The target is 1-(5-phosphoribosyl)-5-[(5-phosphoribosylamino)methylideneamino] imidazole-4-carboxamide isomerase, an enzyme of histidine biosynthesis, here from a Solirubrobacterales bacterium.

Target sequence: MILYPAIDIRDGRAVRLIKGDYGRETRYDDDPVDAARRWTGDGADFLHVVDLDGARAGRPVNLESIRRIAEAVEAPVEVGGGLRSDDAVRELIEAGAARAVIGTAALMDPAFLDRVIAEHGPGSVVVSVDARGGDVSLAGWTESSGVDVADAVTDLTRRGVERFLYTPIEVDGTMEGPNLPELQRVAAATEAEVIASGGIGELRHLEDLAEAAPPNVEGVIVGRALYERRFTVQEAIRVLAGRDRADGGDG

The starting design is a 64-residue minibinder: MKVKAIFKNGRIEFYVDGELKQSGIVRTSDDFLDLFAKLENLSDEARFDLLRQYYSWVKEKREQ

The site spans target helices and loops. Leu107, Met108, Pro110 and Ala111 form a nonpolar patch, with Leu138, Trp141 and Val147 in nearby loops and Asp151, Asp155, Arg158 and Arg159 along a charged helical stretch. The binder faces it with two helices.

Every structure and binding outcome here comes from computation, and none has been measured. Each variant mutates the incumbent, the best binder so far, and is compared with it.

## Variant 1: Asn9Asp

Asn9 sits in a binder loop and makes no steady contact with the target. With Asn9Asp, computed binding goes up, and the variant becomes the incumbent. Asp9 makes no steady contact either, so the interface does not explain the gain.

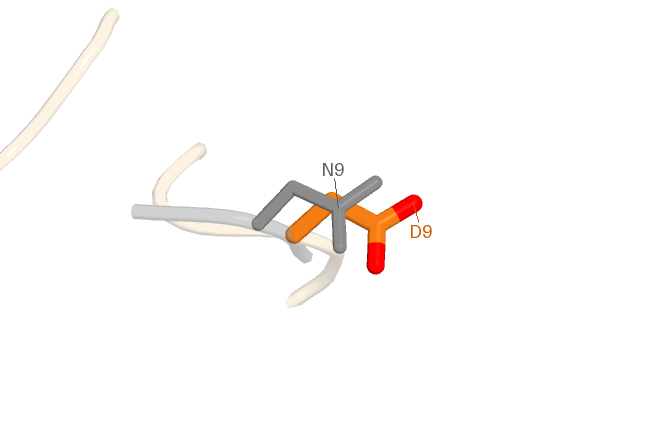
Asn9Asp, with the old side chain gray and the new one orange; target residues, blue in close-ups, are too distant to appear. These views use one predicted model apiece and draw its polar contacts as dashes; only those that persist from model to model count as bonds in the text.

## Variant 2: Leu51Phe

Leu51, in the binder's second helix, rests against target Leu107 and Met108. Leu51Phe ranks far lower, and the incumbent stays. The variant has no reliably predicted placement on the target. Both side chains are nonpolar, so the likely problem is a rigid ring too bulky for this spot.

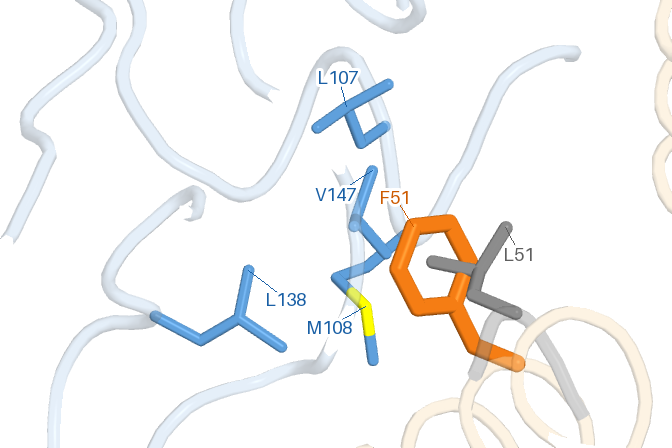
Leu51Phe beside target Leu107, Met108, Leu138 and Val147.

## Variant 3: Asp30Asn

Asp30, in the first helix, forms a salt bridge with target Arg159. Asp30Asn leaves computed binding about the same and is not kept. Asn30 hydrogen-bonds to that arginine, which suggests that a neutral polar partner can stand in for the charge.

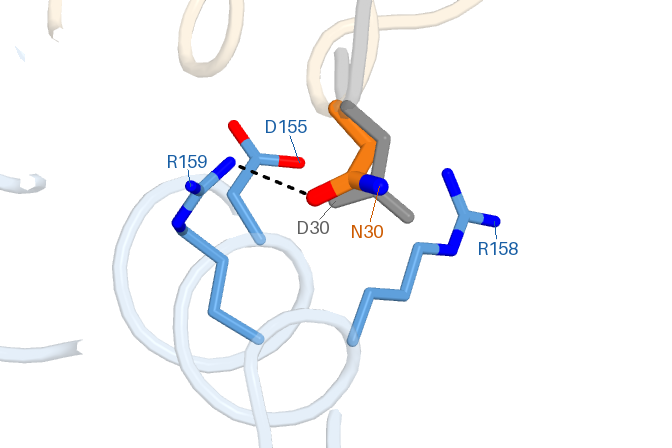
Asp30Asn with target Asp155, Arg158 and Arg159.

## Variant 4: Asp30Trp + Phe36Ile + Tyr55Ile

Asp30 pairs with target Arg159, and Phe36 lies on Met108 and Pro110. Tyr55, in the second helix, contacts target Val147, Asp151 and Asp155, hydrogen-bonding to the last.

The combination is predicted to bind far worse and is dropped. No convincing complex emerges. It removes a charge, two original aromatic rings and a hydroxyl at once, so no single mutation can be blamed.

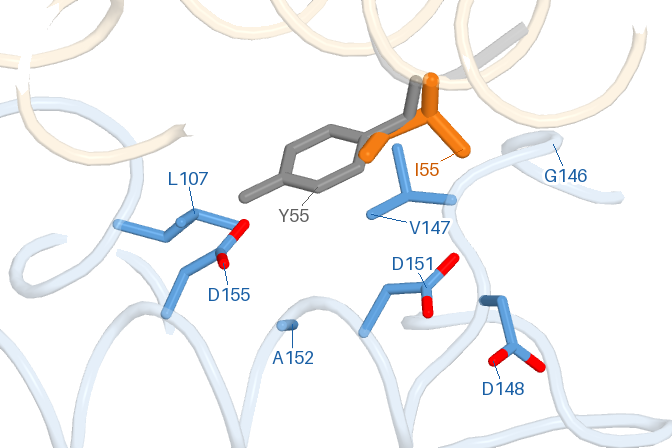
Tyr55Ile, overlaid on the incumbent's pose, near target Val147, Asp151 and Asp155.

## Variant 5: Leu33Phe

Leu33, in the first helix, touches target Pro110 and Arg159. Leu33Phe is predicted to strengthen binding greatly and becomes the incumbent.

Phe33 keeps those partners and also reaches target Leu107 and Asp155. Elsewhere, binder Thr28 meets target Arg158, while binder Phe48 loses Met108. The larger ring probably fills space between the nonpolar patch and the charged helix, and a flat aromatic face is a good partner for both proline and arginine.

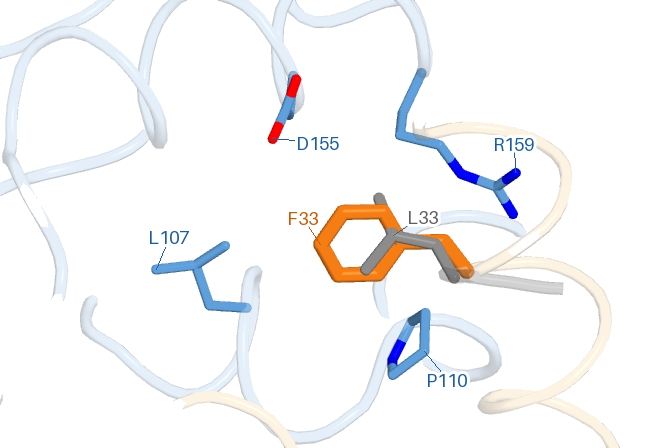
Leu33Phe among target Leu107, Pro110, Asp155 and Arg159.

## Variant 6: Lys4Glu

Lys4, in the binder's first strand, has no lasting target contact. Lys4Glu ranks about level and is not adopted. Glu4 also stays off the target, which may be why the charge reversal matters little, although binder Arg52 loses a hydrogen bond to the backbone of target Ser145.

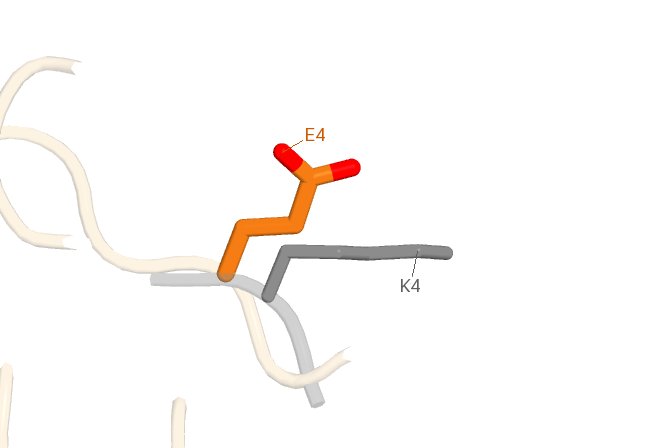
Lys4Glu, with no target residue near enough to draw.

## Variant 7: Ala37Gly

Ala37, in the first helix, sits against target Pro110 and Ala111. Computed binding hardly moves with Ala37Gly, so alanine stays. Gly37 only grazes those residues, and binder Asp34 now lies near the like-charged target Asp114. The alanine's methyl group apparently contributes little.

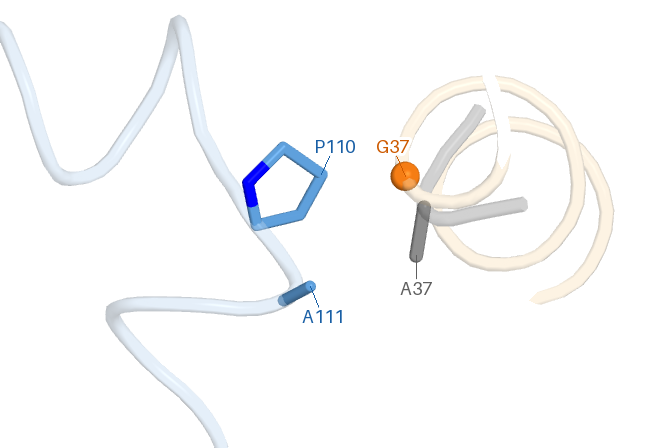
Ala37Gly opposite target Pro110 and Ala111.

## Variant 8: Tyr54Leu

Tyr54, in the second helix, just brushes target Asp155. Tyr54Leu is expected to hurt badly and is discarded. The prediction finds no dependable binding arrangement. So faint a contact does not explain this; the tyrosine may instead support the binder's fold or position its neighbors.

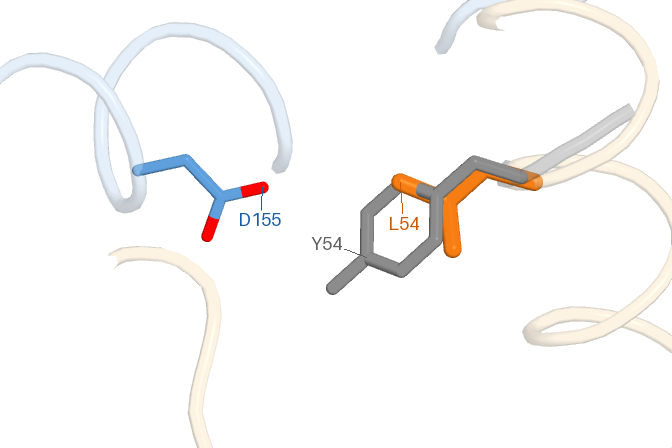
Tyr54Leu, overlaid on the incumbent's pose, near target Asp155.

## Variant 9: Ala37Val + Leu51Ile + Arg52Leu

Ala37 touches target Pro110 and Ala111, and Leu51 touches Leu107 and Met108. Arg52 lies against target Ser145 and hydrogen-bonds to its backbone. Computed binding goes down sharply, and the incumbent stands.

Val37 keeps its partners, but Ile51 loses Met108 and Leu52 cannot make the hydrogen bond. Binder Phe33 also loses target Leu107, and binder Phe36 and Asp44 lose Met108, though Phe48 regains it. Looser packing on the nonpolar patch is a plausible cause, but the mutations' individual roles are unresolved.

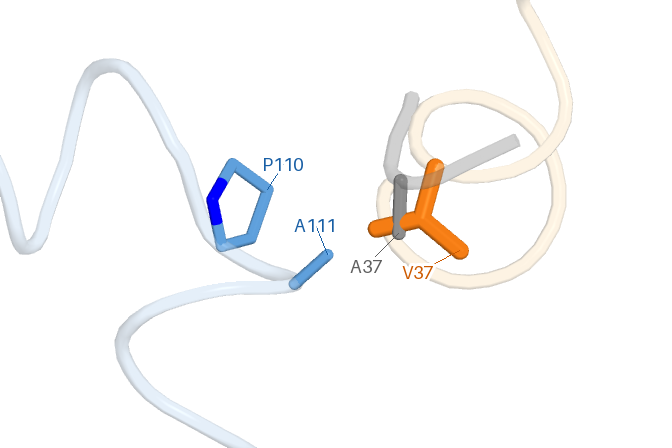
Ala37Val next to target Pro110 and Ala111.

## Variant 10: Phe48Gln + Leu51Ile + Lys59Tyr

All three positions are in the second helix. Phe48 contacts target Leu138 and Ser145, Leu51 contacts Leu107 and Met108, and Lys59 hydrogen-bonds to the backbone of Gly146.

This variant ranks much lower and is set aside. Its position on the target is uncertain. Polar glutamine may suit Leu138 poorly, and isoleucine branches closer to the backbone than leucine, but none of the mutations is isolated here.

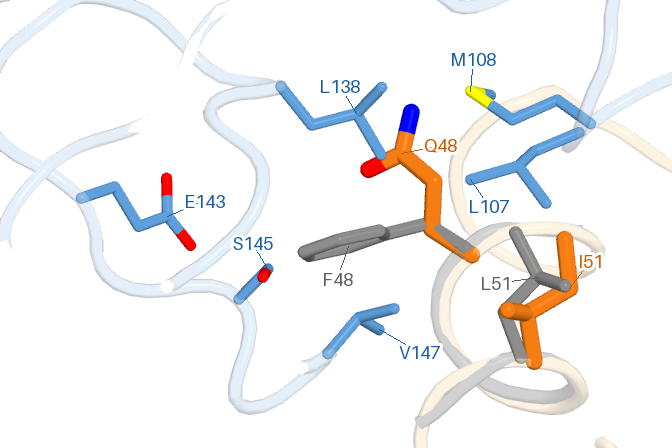
Phe48Gln + Leu51Ile, overlaid on the incumbent's pose, with target Leu107, Met108, Leu138 and Ser145.

## Variant 11: Asp34Ser

Asp34, in the first helix, also makes a salt bridge with target Arg159. Asp34Ser is predicted to bind about equally well and is not carried forward. Ser34 hydrogen-bonds to the arginine, while binder Arg52 loses its bond to the backbone of target Ser145. With Asp30 still present, a neutral polar contact seems sufficient.

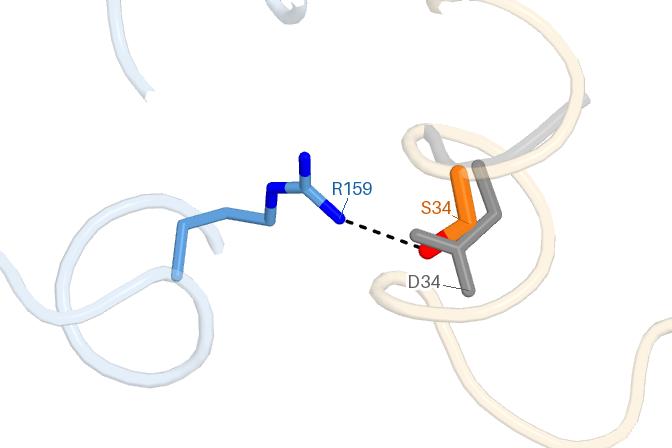
Asp34Ser facing target Arg159.

## Variant 12: Phe36Ile

Phe36, in the first helix, covers target Met108 and Pro110. Phe36Ile is predicted to weaken binding severely, so phenylalanine remains. Ile36 reaches only Pro110, and binder Ala37 loses its own contact with that proline. Being nonpolar appears insufficient here: the position probably needs the ring's reach and breadth.

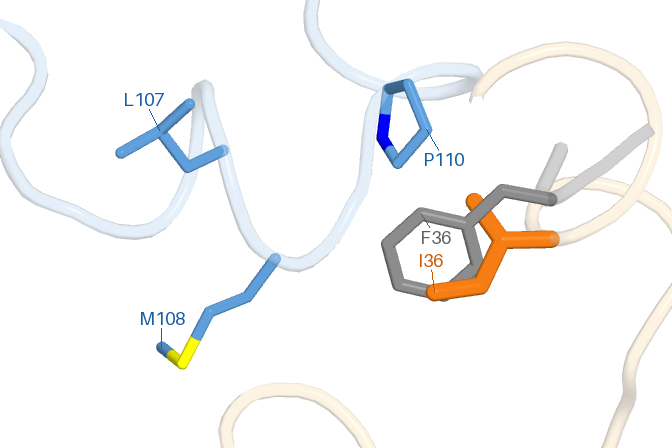
Phe36Ile by target Leu107, Met108 and Pro110.

## Variant 13: Phe14Leu + Phe48Ile + Glu60Ala

Phe48 touches target Leu138 and Ser145. Phe14, in the second strand, and Glu60, in the second helix, make no steady target contact. The variant ranks higher, and all three mutations pass into the new incumbent.

Ile48 contacts target Met108, Leu138 and Trp141, an entirely nonpolar set that suits a compact hydrocarbon side chain. That could explain the gain, but Leu14 and Ala60, though still off the target, may contribute through the fold.

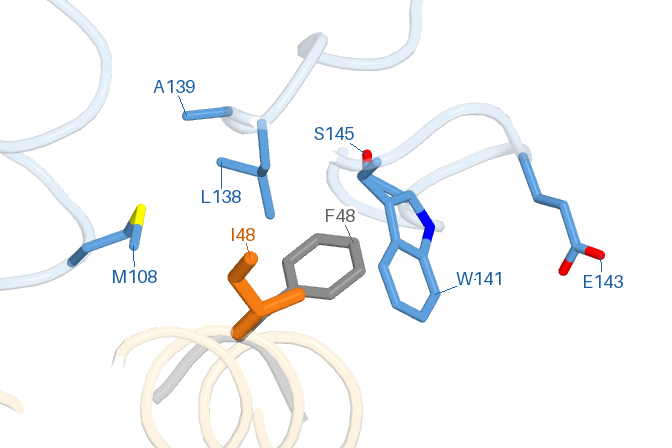
Phe48Ile with target Met108, Leu138, Trp141 and Ser145.

## Variant 14: Asp30Asn

In the current incumbent, Asp30 holds target Arg159 through a salt bridge and a backbone hydrogen bond. Asp30Asn again makes little difference to computed binding, and aspartate stays. Asn30 keeps the backbone bond, hydrogen-bonds to Arg159 in place of the bridge, and both touches target Arg158 and bonds to its backbone. These contacts may offset the lost charge.

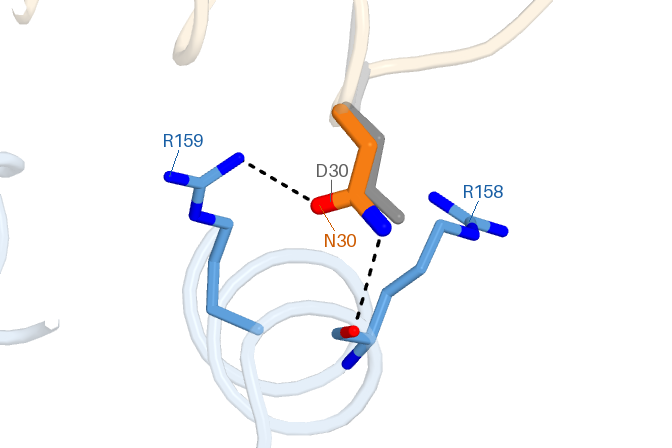
Asp30Asn alongside target Arg158 and Arg159.

## Variant 15: Asp30Asn + Phe36Arg + Arg62Lys

Asp30 engages target Arg159, Phe36 covers Met108 and Pro110, and Arg62, late in the second helix, forms a salt bridge with Asp151. Computed binding goes down steeply, and the mutations are dropped.

No trustworthy complex is predicted. Since Asp30Asn alone is neutral, suspicion falls on the other two. Phe36Arg is the likelier cause, as it puts charge on a nonpolar surface at an already sensitive position, but Arg62Lys is not cleared.

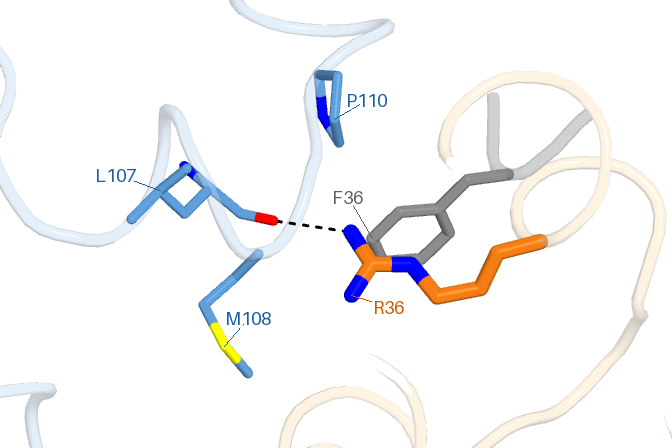
Phe36Arg near target Leu107, Met108 and Pro110.

## Variant 16: Ile48Glu

Ile48 nestles against target Met108, Leu138 and Trp141. Ile48Glu is predicted to bind far worse, leaving the incumbent unchanged. Glu48 retains only Leu138. A carboxylate is costly to shield from water among nonpolar residues, which probably accounts for the loss.

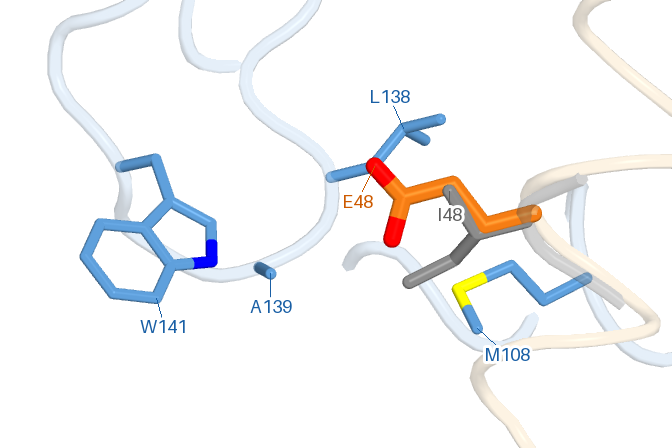
Ile48Glu amid target Met108, Leu138, Ala139 and Trp141.

## What the target wants

The best design is variant 13, carrying Asn9Asp + Phe14Leu + Leu33Phe + Phe48Ile + Glu60Ala. It ranks far higher than the start, and its interface is predicted with confidence.

Final sequence: MKVKAIFKDGRIELYVDGELKQSGIVRTSDDFFDLFAKLENLSDEARIDLLRQYYSWVKAKREQ

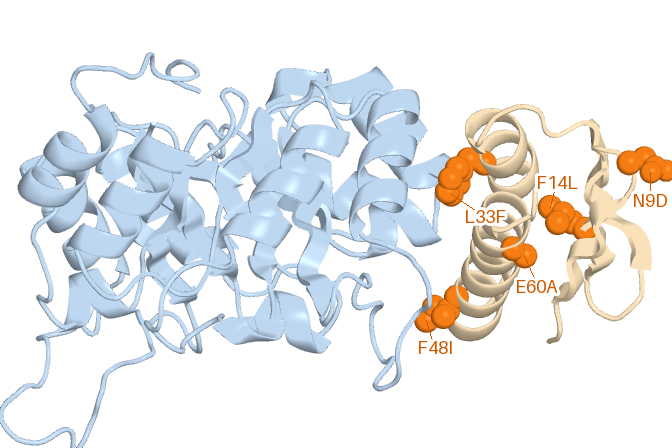
The final complex, with the target pale blue, the binder pale orange and side chains that differ from the start as orange spheres.

The predictions favor well-fitted nonpolar side chains around target Leu107, Met108 and Pro110. On the binder, that means phenylalanine at 33 and 36, leucine at 51, and a nonpolar residue such as isoleucine at 48, reaching toward target Leu138 and Trp141. Size must suit the position: replacing leucine with phenylalanine is expected to help greatly at 33 and hurt greatly at 51.

Near target Arg159, the predictions accept either an acid or the neutral polar replacement tried at binder position 30 or 34, changed one at a time. Binder Tyr55 and Arg62 engage target Asp155 and Asp151, while binder Arg47 meets Met108 and Asp109. Keeping these three is reasonable, though none is tested alone.

The predictions argue against a smaller side chain at binder position 36, a bulkier one at 51, and a negative charge at 48. They also favor keeping Tyr54, whose importance is not apparent from its contact with the target.